# Mutations at the interface of a nanobody and a winged helix-turn-helix protein

The binder covers a mostly helical surface of a winged helix-turn-helix domain-containing protein from Eubacteriales. One helix runs through the site, presenting basic, polar and aliphatic side chains, with the following loop and neighbouring helices alongside it.

Target sequence: MDKLDYAILNVLQENQCFRKIQAITRNDIMNVLEIKKVTLHRRVNQLVLSGYIAKGLHEGREHTYYITDIGLKLLEEELG

Starting binder, a nanobody (VHH) of 116 residues: QVQLQESGGGLVQAGGSLRLSCAASGNSSSIKSAGWYRQAPGKEREFVAGIRSHFTSYADSVKGRFTISRDNAKNTVYLQMNSLKPEDTAVYYCAANFDSDFDIYWGQGTQVTVSS

Predicted complex (target, then binder):
């Protein structure tokens, strides 16, 4: 886990993206973080594979993402 | 075309062990990140374990009983399942992304059945 991974998790927590219906798109995350689209795509998929975030309901053709309980616990442990 | 192939599923008594394997084949590059998911009848697919570089993550329900690992030389990911419970009965799916393609690829699943 690096600073960008935690920044993505923090965006989802701060925007209260905790459930499928609260999930936001990669474009929404990208606009907050001011990072390149290719970089965000890569990191989001890695976070999904680790179980820290999950895919929510589609917004049109776009995937959306929310932070899971595992991801929230990881953020809490970072305080240690 | 990248393909993931799960193996190692089967029928086992409660308290027993199984080792699942997930091998990447075709013209695939090295596995970058991988995970195991499972789906029991009538339930949504749930995360089991993930591995990324040297970091691993586990669902609370399997922590301490299941271990994810990988063998980079074989481009293969493993799930060692110990102290199996009937609640672990599900189809287990491997998922991964690769150095050359950051989309998530899924295997076809392998059945694990744990009897009382």
């Amino acid at each position: 886990m690096d600073k960008l991974d935690y920044a993505i998790l923090n965006v989802l927590q701060e925007n209260q993206c905790f459930r499928k219906i609260q999930a936001i798109t990669r474009n929404d995350i990208m606009n907050v973080l001011e990072i390149k689209k290719v970089t965000l795509h890569r990191r989001v998929n890695q976070l999904v594979l680790s179980g820290y975030i999950a895919k929510g309901l589609h917004e049109g053709r776009e995937h959306t993402y929310y932070i899971t309980d595992i991801g929230l616990k990881l953020l809490e442990e970072e305080l240690g | 075309q990248v393909q993931l192939q799960e193996s190692g599923g089967g029928l086992v008594q409660a308290g027993g062990s199984l080792r699942l394997s997930c091998a990447a084949s075709g013209n695939s590059s090295s596995i970058k990140s991988a995970g195991w998911y499972r789906q029991a009848p009538g339930k949504e697919r749930e995360f089991v374990a993930g591995i990324r570089s040297h970091f691993t993550s586990y669902a609370d329900s399997v922590k301490g009983r299941f271990t994810i690992s990988r063998d980079n030389a074989k481009n293969t990911v493993y799930l060692q399942m110990n102290s199996l419970k009937p609640e672990d009965t599900a189809v287990y799916y491997c998922a991964a992304n690769f150095d050359s393609d950051f989309d998530i690829y899924w295997g076809q699943g392998t059945q694990v059945t744990v009897s009382s």

Numbering is sequential along each chain and follows no antibody scheme. At the start, CDR3 lies along the target helix from His41 to Leu49, CDR1 meets target Gln46 and Leu49, and CDR2 reaches target Asp5, Gln46, Ser50 and Tyr52. The nanobody framework also makes contact.

Plausible as they may be, all structures and binding effects described here are computed predictions, not measurements. Residues belong to the binder unless identified as the target's.

## 1. S57T + A96Y

In CDR2, Ser57 hydrogen-bonds to the backbone of target Ser50 and rests against target Tyr52. In CDR3, Ala96 grazes target Leu49. The variant is predicted to destabilize binding, so the starting design stays.

No reliable pose emerges, leaving the new contacts unknown. Both mutations add bulk, and crowding at either site is possible.

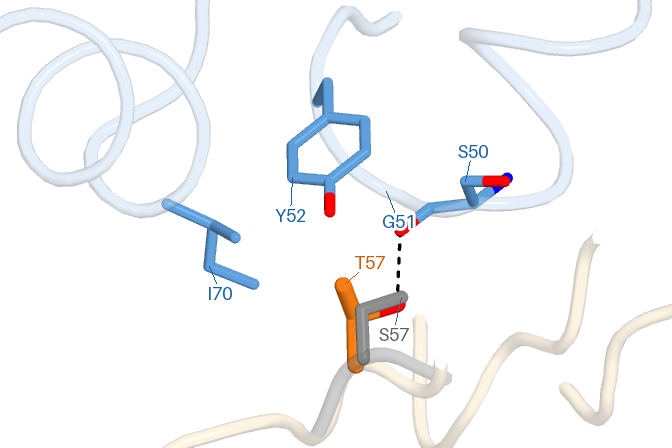
S57T beside target Ser50, Tyr52 and Ile70, with the old side chain in gray, the new one in orange and target residues in blue. Each close-up shows one of several predicted models, with close polar atoms joined by dashes; the text counts only contacts that most of the models share.

## 2. R52F

Arg52 in CDR2 forms a salt bridge with target Asp5 and hydrogen-bonds to target Gln46, while lying near the like charge of target Arg43. The predicted verdict is a gain, and R52F is carried forward.

Phe52 packs against target Gln46 without either polar bond. Relief of charge repulsion, along with the flat packing surface of the ring, probably outweighs their loss.

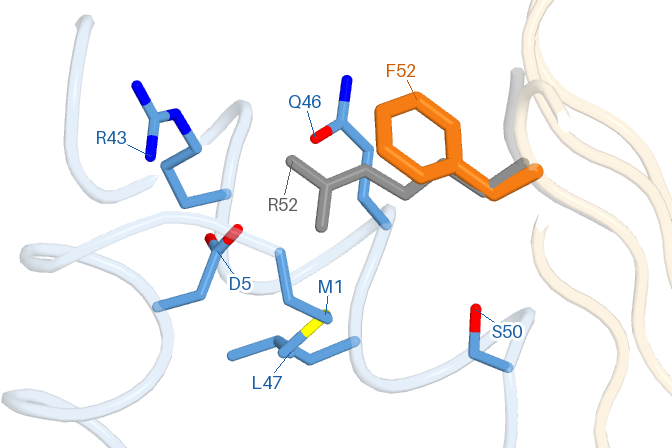
R52F among target Asp5, Arg43, Gln46 and Ser50.

## 3. K32D + F55R + N97L

Lys32 in CDR1 sits near the positive charge of target Arg42, Phe55 in CDR2 brushes target Met1, and Asn97 in CDR3 lies against target Leu49. With these mutations, modelled binding comes out stronger than for the best design so far, and all three are kept.

Asp32 forms a salt bridge with target Arg42 and a hydrogen bond with target Gln46, and Leu97 packs against both. Arg55 reaches target Leu74 and pairs with target Glu78. The backbones of Phe98 and Asp101 now bond to target Arg42, although Ser33 and Ile104 lose some packing. Better charge matching is a likely contributor, but no mutation can be credited alone.

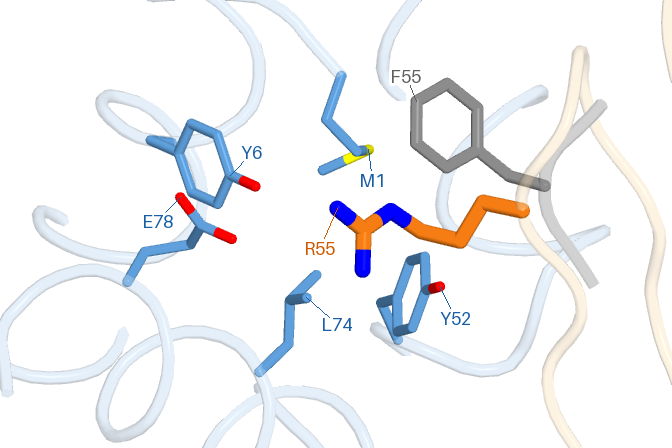
F55R with target Met1, Leu74 and Glu78.

## 4. S33V + F102L

Ser33 in CDR1 now only skims target Gln46 and Leu49. Phe102 in CDR3 covers target Val38, His41 and Arg42, and its backbone bonds to target Asn45. The pair reads as a predicted gain for binding and is retained.

Val33 packs against target Gln46 and Leu49, while Leu102 keeps the old contacts except that with target His41. Valine may fill a small gap, though its effect cannot be separated from the leucine's.

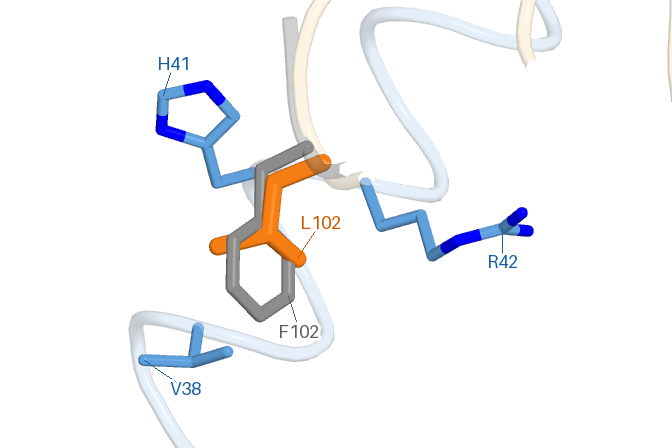
F102L beside target Val38, His41 and Arg42.

## 5. S28I + F52I + D99Y

Ser28 in CDR1 has no persistent contact, Phe52 lies against target Met1 and Gln46, and the backbone of Asp99 in CDR3 bonds to target Arg42. The variant is expected to roughly match the best design so far as a binder, and it is not adopted.

Ile28 stays free, Ile52 grazes target Ser50, and Tyr99 grazes target Arg42. A salt bridge gained between framework Asp60 and target Lys73 may offset the lighter contacts.

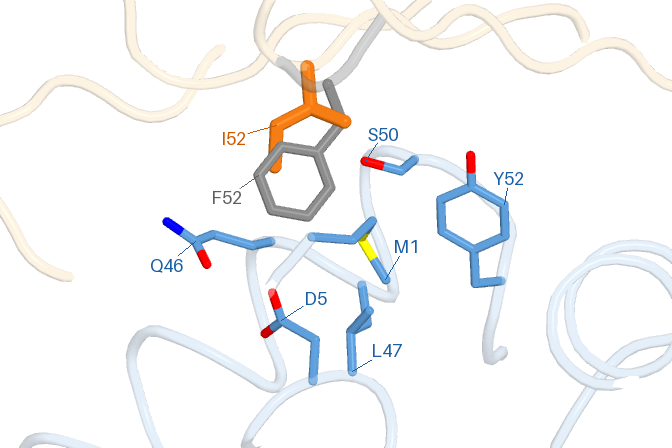
F52I with target Met1, Gln46 and Ser50.

## 6. S53I + L97F

Ser53 in CDR2 makes no lasting contact, whereas Leu97 packs against target Arg42 and Gln46. The change is predicted to destabilize binding greatly and is discarded.

Ile53 brushes target Met1. Phe97 adds contact with target Asn45, but Asp103 loses its hydrogen bond to target His41. The larger ring may displace CDR3, although Ile53 could share responsibility.

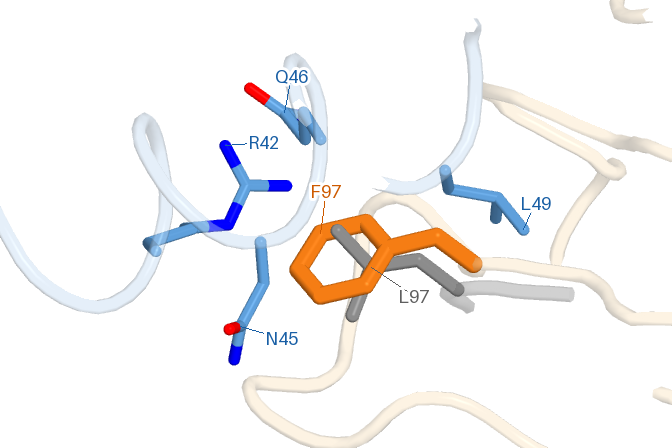
L97F with target Arg42, Asn45, Gln46 and Leu49.

## 7. S53G + R55K + D99Y

Ser53 has no steady partner, Arg55 contacts target Leu74 and Glu78, and the Asp99 backbone bonds to target Arg42. The computed verdict is a gain, making this the best design so far.

Lys55 preserves both the packing and the salt bridge, Gly53 remains free, and Tyr99 only skims target Arg42. These contacts do not explain the improvement.

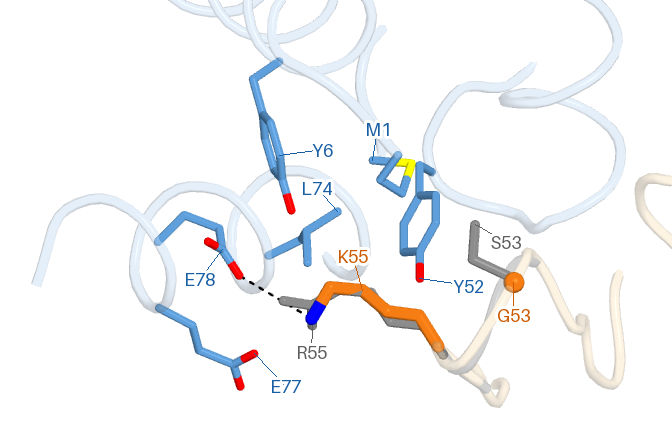
R55K and S53G with target Met1, Leu74 and Glu78.

## 8. A95I + Y99E + I104M

All three sites are in CDR3. Ala95 grazes target Leu49, Tyr99 grazes target Arg42, and Ile104 rests on target Asn45 and Leu49. Predicted binding comes out weaker, so none of the mutations is kept.

Ile95 packs against target Leu49, the Glu99 backbone bonds to target Arg42, and Met104 retains the isoleucine's partners. Asp60 also pairs with target Lys73. The added contacts leave the loss unexplained.

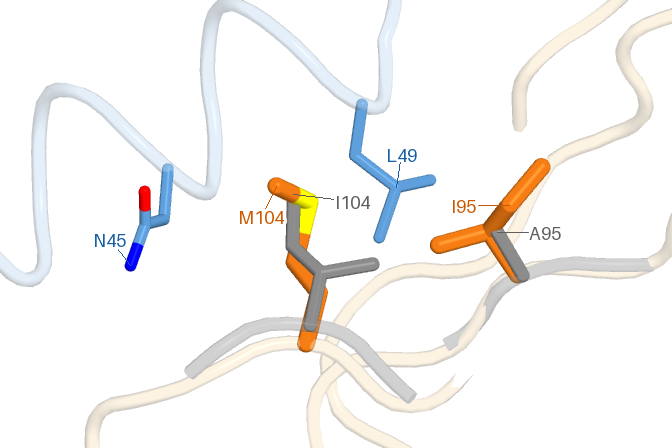
I104M and A95I beside target Asn45 and Leu49.

## 9. V33I

Val33 sits against target Gln46 and Leu49, and isoleucine extends it by one carbon. This amounts to a large predicted loss for binding, and valine stays.

Ile33 touches the same residues, but Asp32 loses its hydrogen bond to target Gln46, and Phe52 loses its packing against target Gln46 and Ser50. The space appears so tight that a little extra bulk dislodges the neighbours.

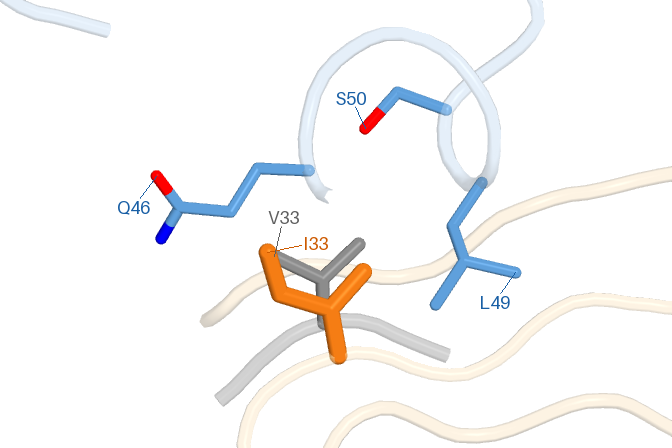
V33I with target Gln46, Leu49 and Ser50.

## 10. K55G + L102Y

Lys55 lies on target Leu74 and pairs with target Glu78, while Leu102 packs against target Val38 and Arg42. The best design so far is expected to remain much the better binder and is left unchanged.

Gly55 loses both contacts. Tyr102 adds packing and a backbone hydrogen bond with target His41, and the Tyr99 backbone bonds to target Arg42. Removing the lysine plausibly costs more than these additions return, though the ring at 102 may also fit poorly.

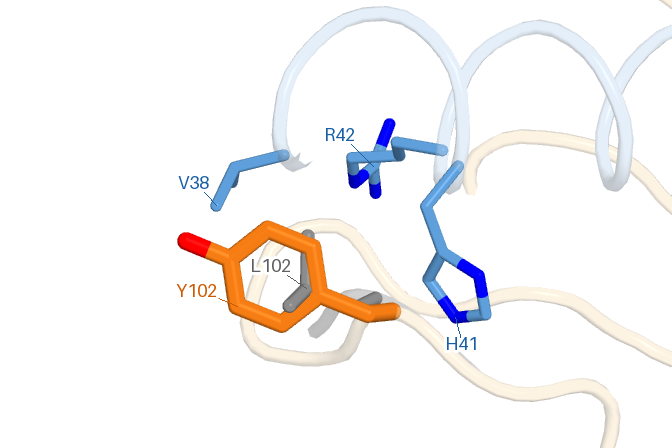
L102Y beside target Val38, His41 and Arg42.

## 11. A34Q + S57Y

Ala34 in CDR1 lightly touches target Leu49, and Ser57 bonds to the target Ser50 backbone beside target Tyr52. The variant is predicted to be strongly destabilizing for binding and is dropped.

It cannot be placed on the target with confidence. Both side chains grow considerably, and tyrosine cannot put its hydroxyl where serine does, so crowding and a lost hydrogen bond are plausible causes.

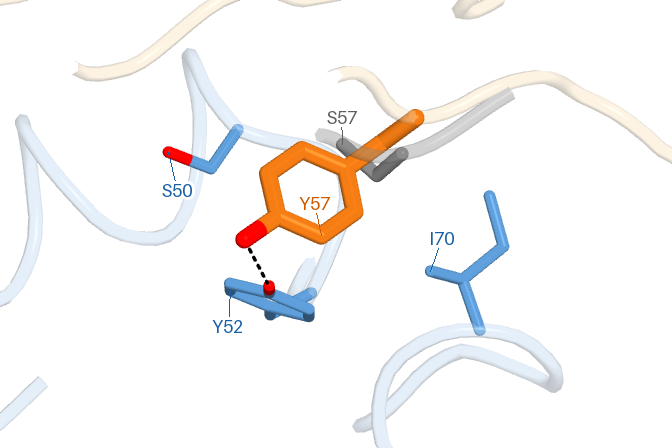
S57Y with target Ser50, Tyr52 and Ile70.

## 12. D32G + L97P + D103H

Asp32 bonds to target Arg42 and Gln46, Leu97 packs against these and target Asn45, and Asp103 in CDR3 hydrogen-bonds to target His41. The predicted verdict is a loss, and the variant is set aside.

Gly32 and His103 have no stable partners, and Pro97 shifts to target Leu49. Phe52 and Leu102 gain packing, but Val33 loses its packing against target Leu49 and Phe98 its backbone bond to target Arg42. The new packing probably cannot replace the polar network.

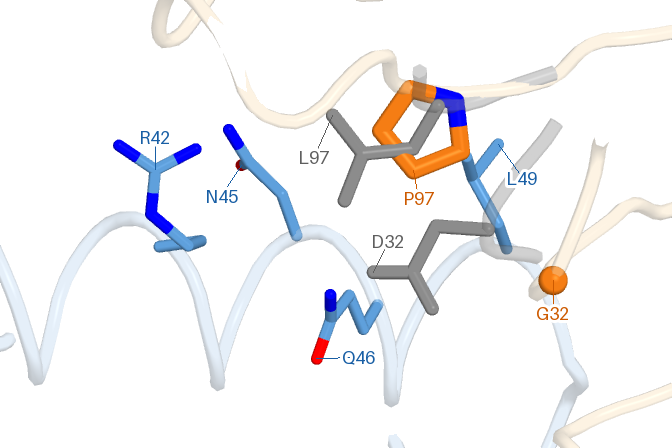
L97P and D32G with target Arg42, Gln46 and Leu49.

## 13. S57I + Y58P

Ser57 bonds to the target Ser50 backbone, and its CDR2 neighbour Tyr58 brushes target Ile70. Modelled binding comes out weaker than for the best design so far, which stands.

Ile57 packs against target Ser50, Tyr52 and Ile70 without the hydrogen bond, and Pro58 still brushes target Ile70. Lys55 leaves target Leu74 and Glu78 to bond with target Tyr52, while Phe52 loses packing against target Ser50. Either mutation could be distorting CDR2.

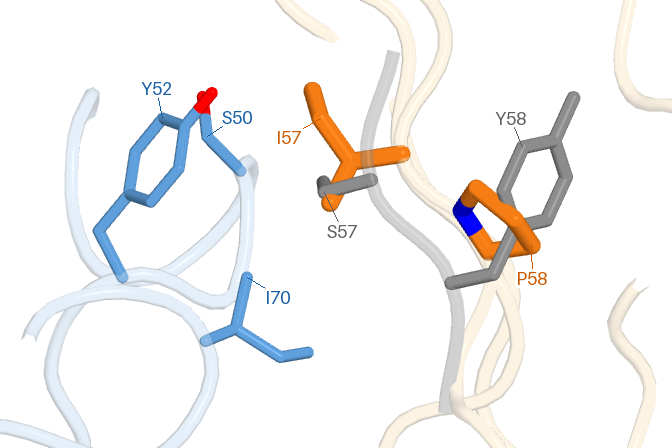
S57I and Y58P beside target Ser50, Tyr52 and Ile70.

## 14. F52Q + L102F

Phe52 now contacts target Met1, Asp5, Gln46 and Ser50, and Leu102 lies on target Val38 and Arg42. The pair reads as a predicted loss for binding and is not kept.

Gln52 trades broad packing for a hydrogen bond to target Ser50. Phe102 lacks the contact with target Val38, and Lys55 loses its salt bridge to target Glu78. Reduced packing at either mutated site may contribute.

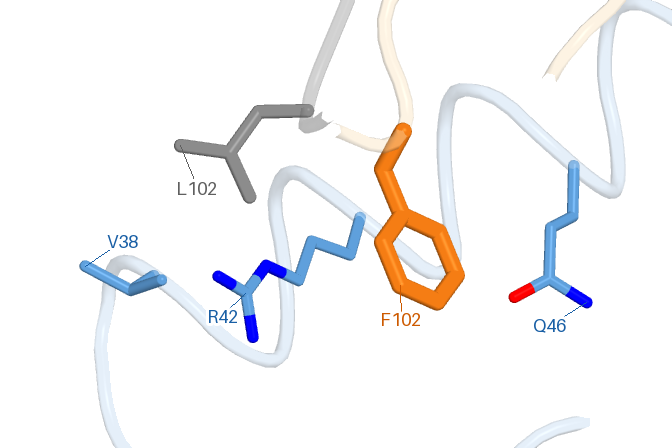
L102F with target Val38, Arg42 and Gln46.

## 15. D32E + L97F + F98I

All three residues engage target Arg42: Asp32 by a salt bridge, Leu97 by packing and Phe98 through its backbone. The best design so far is expected to stay the better binder and is retained.

Glu32 and Ile98 make no steady contact, while Phe97 keeps the leucine's partners. Framework Tyr37 gains a bond to the target Leu49 backbone, but Asp101, Leu102 and Asp103 lose contacts with target Arg42, Val38 and His41, respectively. This suggests a shifted CDR3, and that side-chain length matters alongside charge at 32.

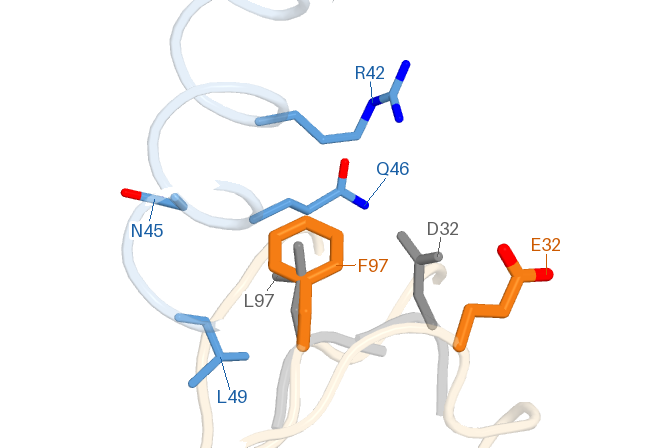
L97F and D32E with target Arg42, Asn45 and Gln46.

## 16. G35R + Y99G + D103E

Gly35 in CDR1 skims target Leu49, Tyr99 skims target Arg42, and Asp103 bonds to target His41. The variant is predicted to destabilize binding severely and is discarded.

No dependable pose is obtained. Arginine may lack room where glycine faces the target, but the CDR3 mutations could also contribute.

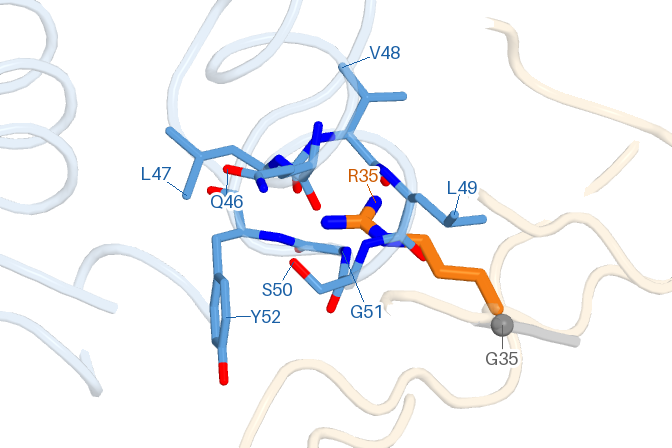
G35R, with the variant laid onto the earlier design's pose, near target Val48, Leu49 and Ser50.

## 17. Y58F + L97E + L102P

Tyr58 grazes target Ile70, Leu97 packs against target Arg42, Asn45 and Gln46, and Leu102 covers target Val38 and Arg42 while its backbone bonds to target Asn45. The computed verdict is a large loss, and the mutations are dropped.

Phe58 still grazes target Ile70. Glu97 gains a salt bridge with target Arg42 and a hydrogen bond with target Gln46, and Tyr37 bonds to the target Leu49 backbone. However, Pro102 only brushes target Asn45, and Asp101 and Asp103 lose their hydrogen bonds. Proline, which constrains the backbone and lacks an amide hydrogen, may disrupt this stretch of CDR3.

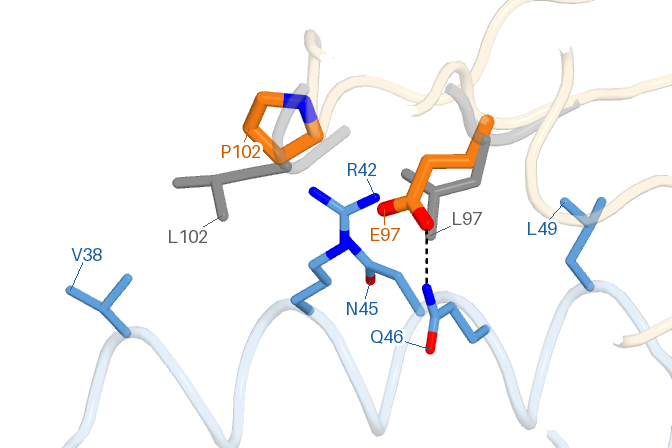
L97E and L102P with target Val38, Arg42, Asn45 and Gln46.

## The best design and what the target favors

Variant 7 is the best overall and is predicted to bind far better than the starting design. Relative to the start, it carries K32D + S33V + R52F + S53G + F55K + N97L + D99Y + F102L.

Final sequence: QVQLQESGGGLVQAGGSLRLSCAASGNSSSIDVAGWYRQAPGKEREFVAGIFGHKTSYADSVKGRFTISRDNAKNTVYLQMNSLKPEDTAVYYCAALFYSDLDIYWGQGTQVTVSS

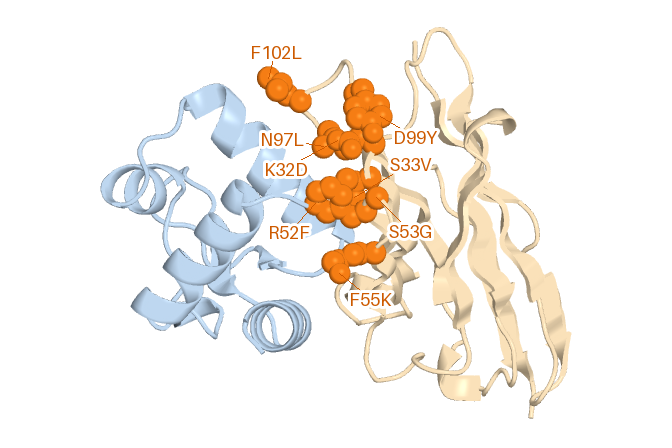
The final complex, with the target in pale blue, the binder in pale orange and side chains that differ from the start as orange spheres.

The predictions favor a binder that surrounds target Arg42 and Gln46 with a short acid at 32, valine at 33, phenylalanine at 52 and leucines at 97 and 102. Only positions 33 and 52 are tested singly, so the other preferences are inferred from combinations. CDR3 also holds this helix through backbone hydrogen bonds at 98, 101 and 102, the bond from Asp103 to target His41, and packing by Ile104.

Around that core, the predictions favor a long, positive side chain at 55 for target Leu74 and Glu78, and a small serine at 57 for the target Ser50 backbone. Framework Tyr37, Glu44 and Phe47 complete the interface but are never varied.

The predictions argue against positive charge near target Arg42 and Arg43, anything larger than valine at 33, and added bulk at 57. Variants with large residues at 34 or 35, phenylalanine at 97, or proline in the contacting loops also fare poorly, though always alongside other mutations. An added contact is no assurance of stronger predicted binding, particularly when established hydrogen bonds nearby are lost.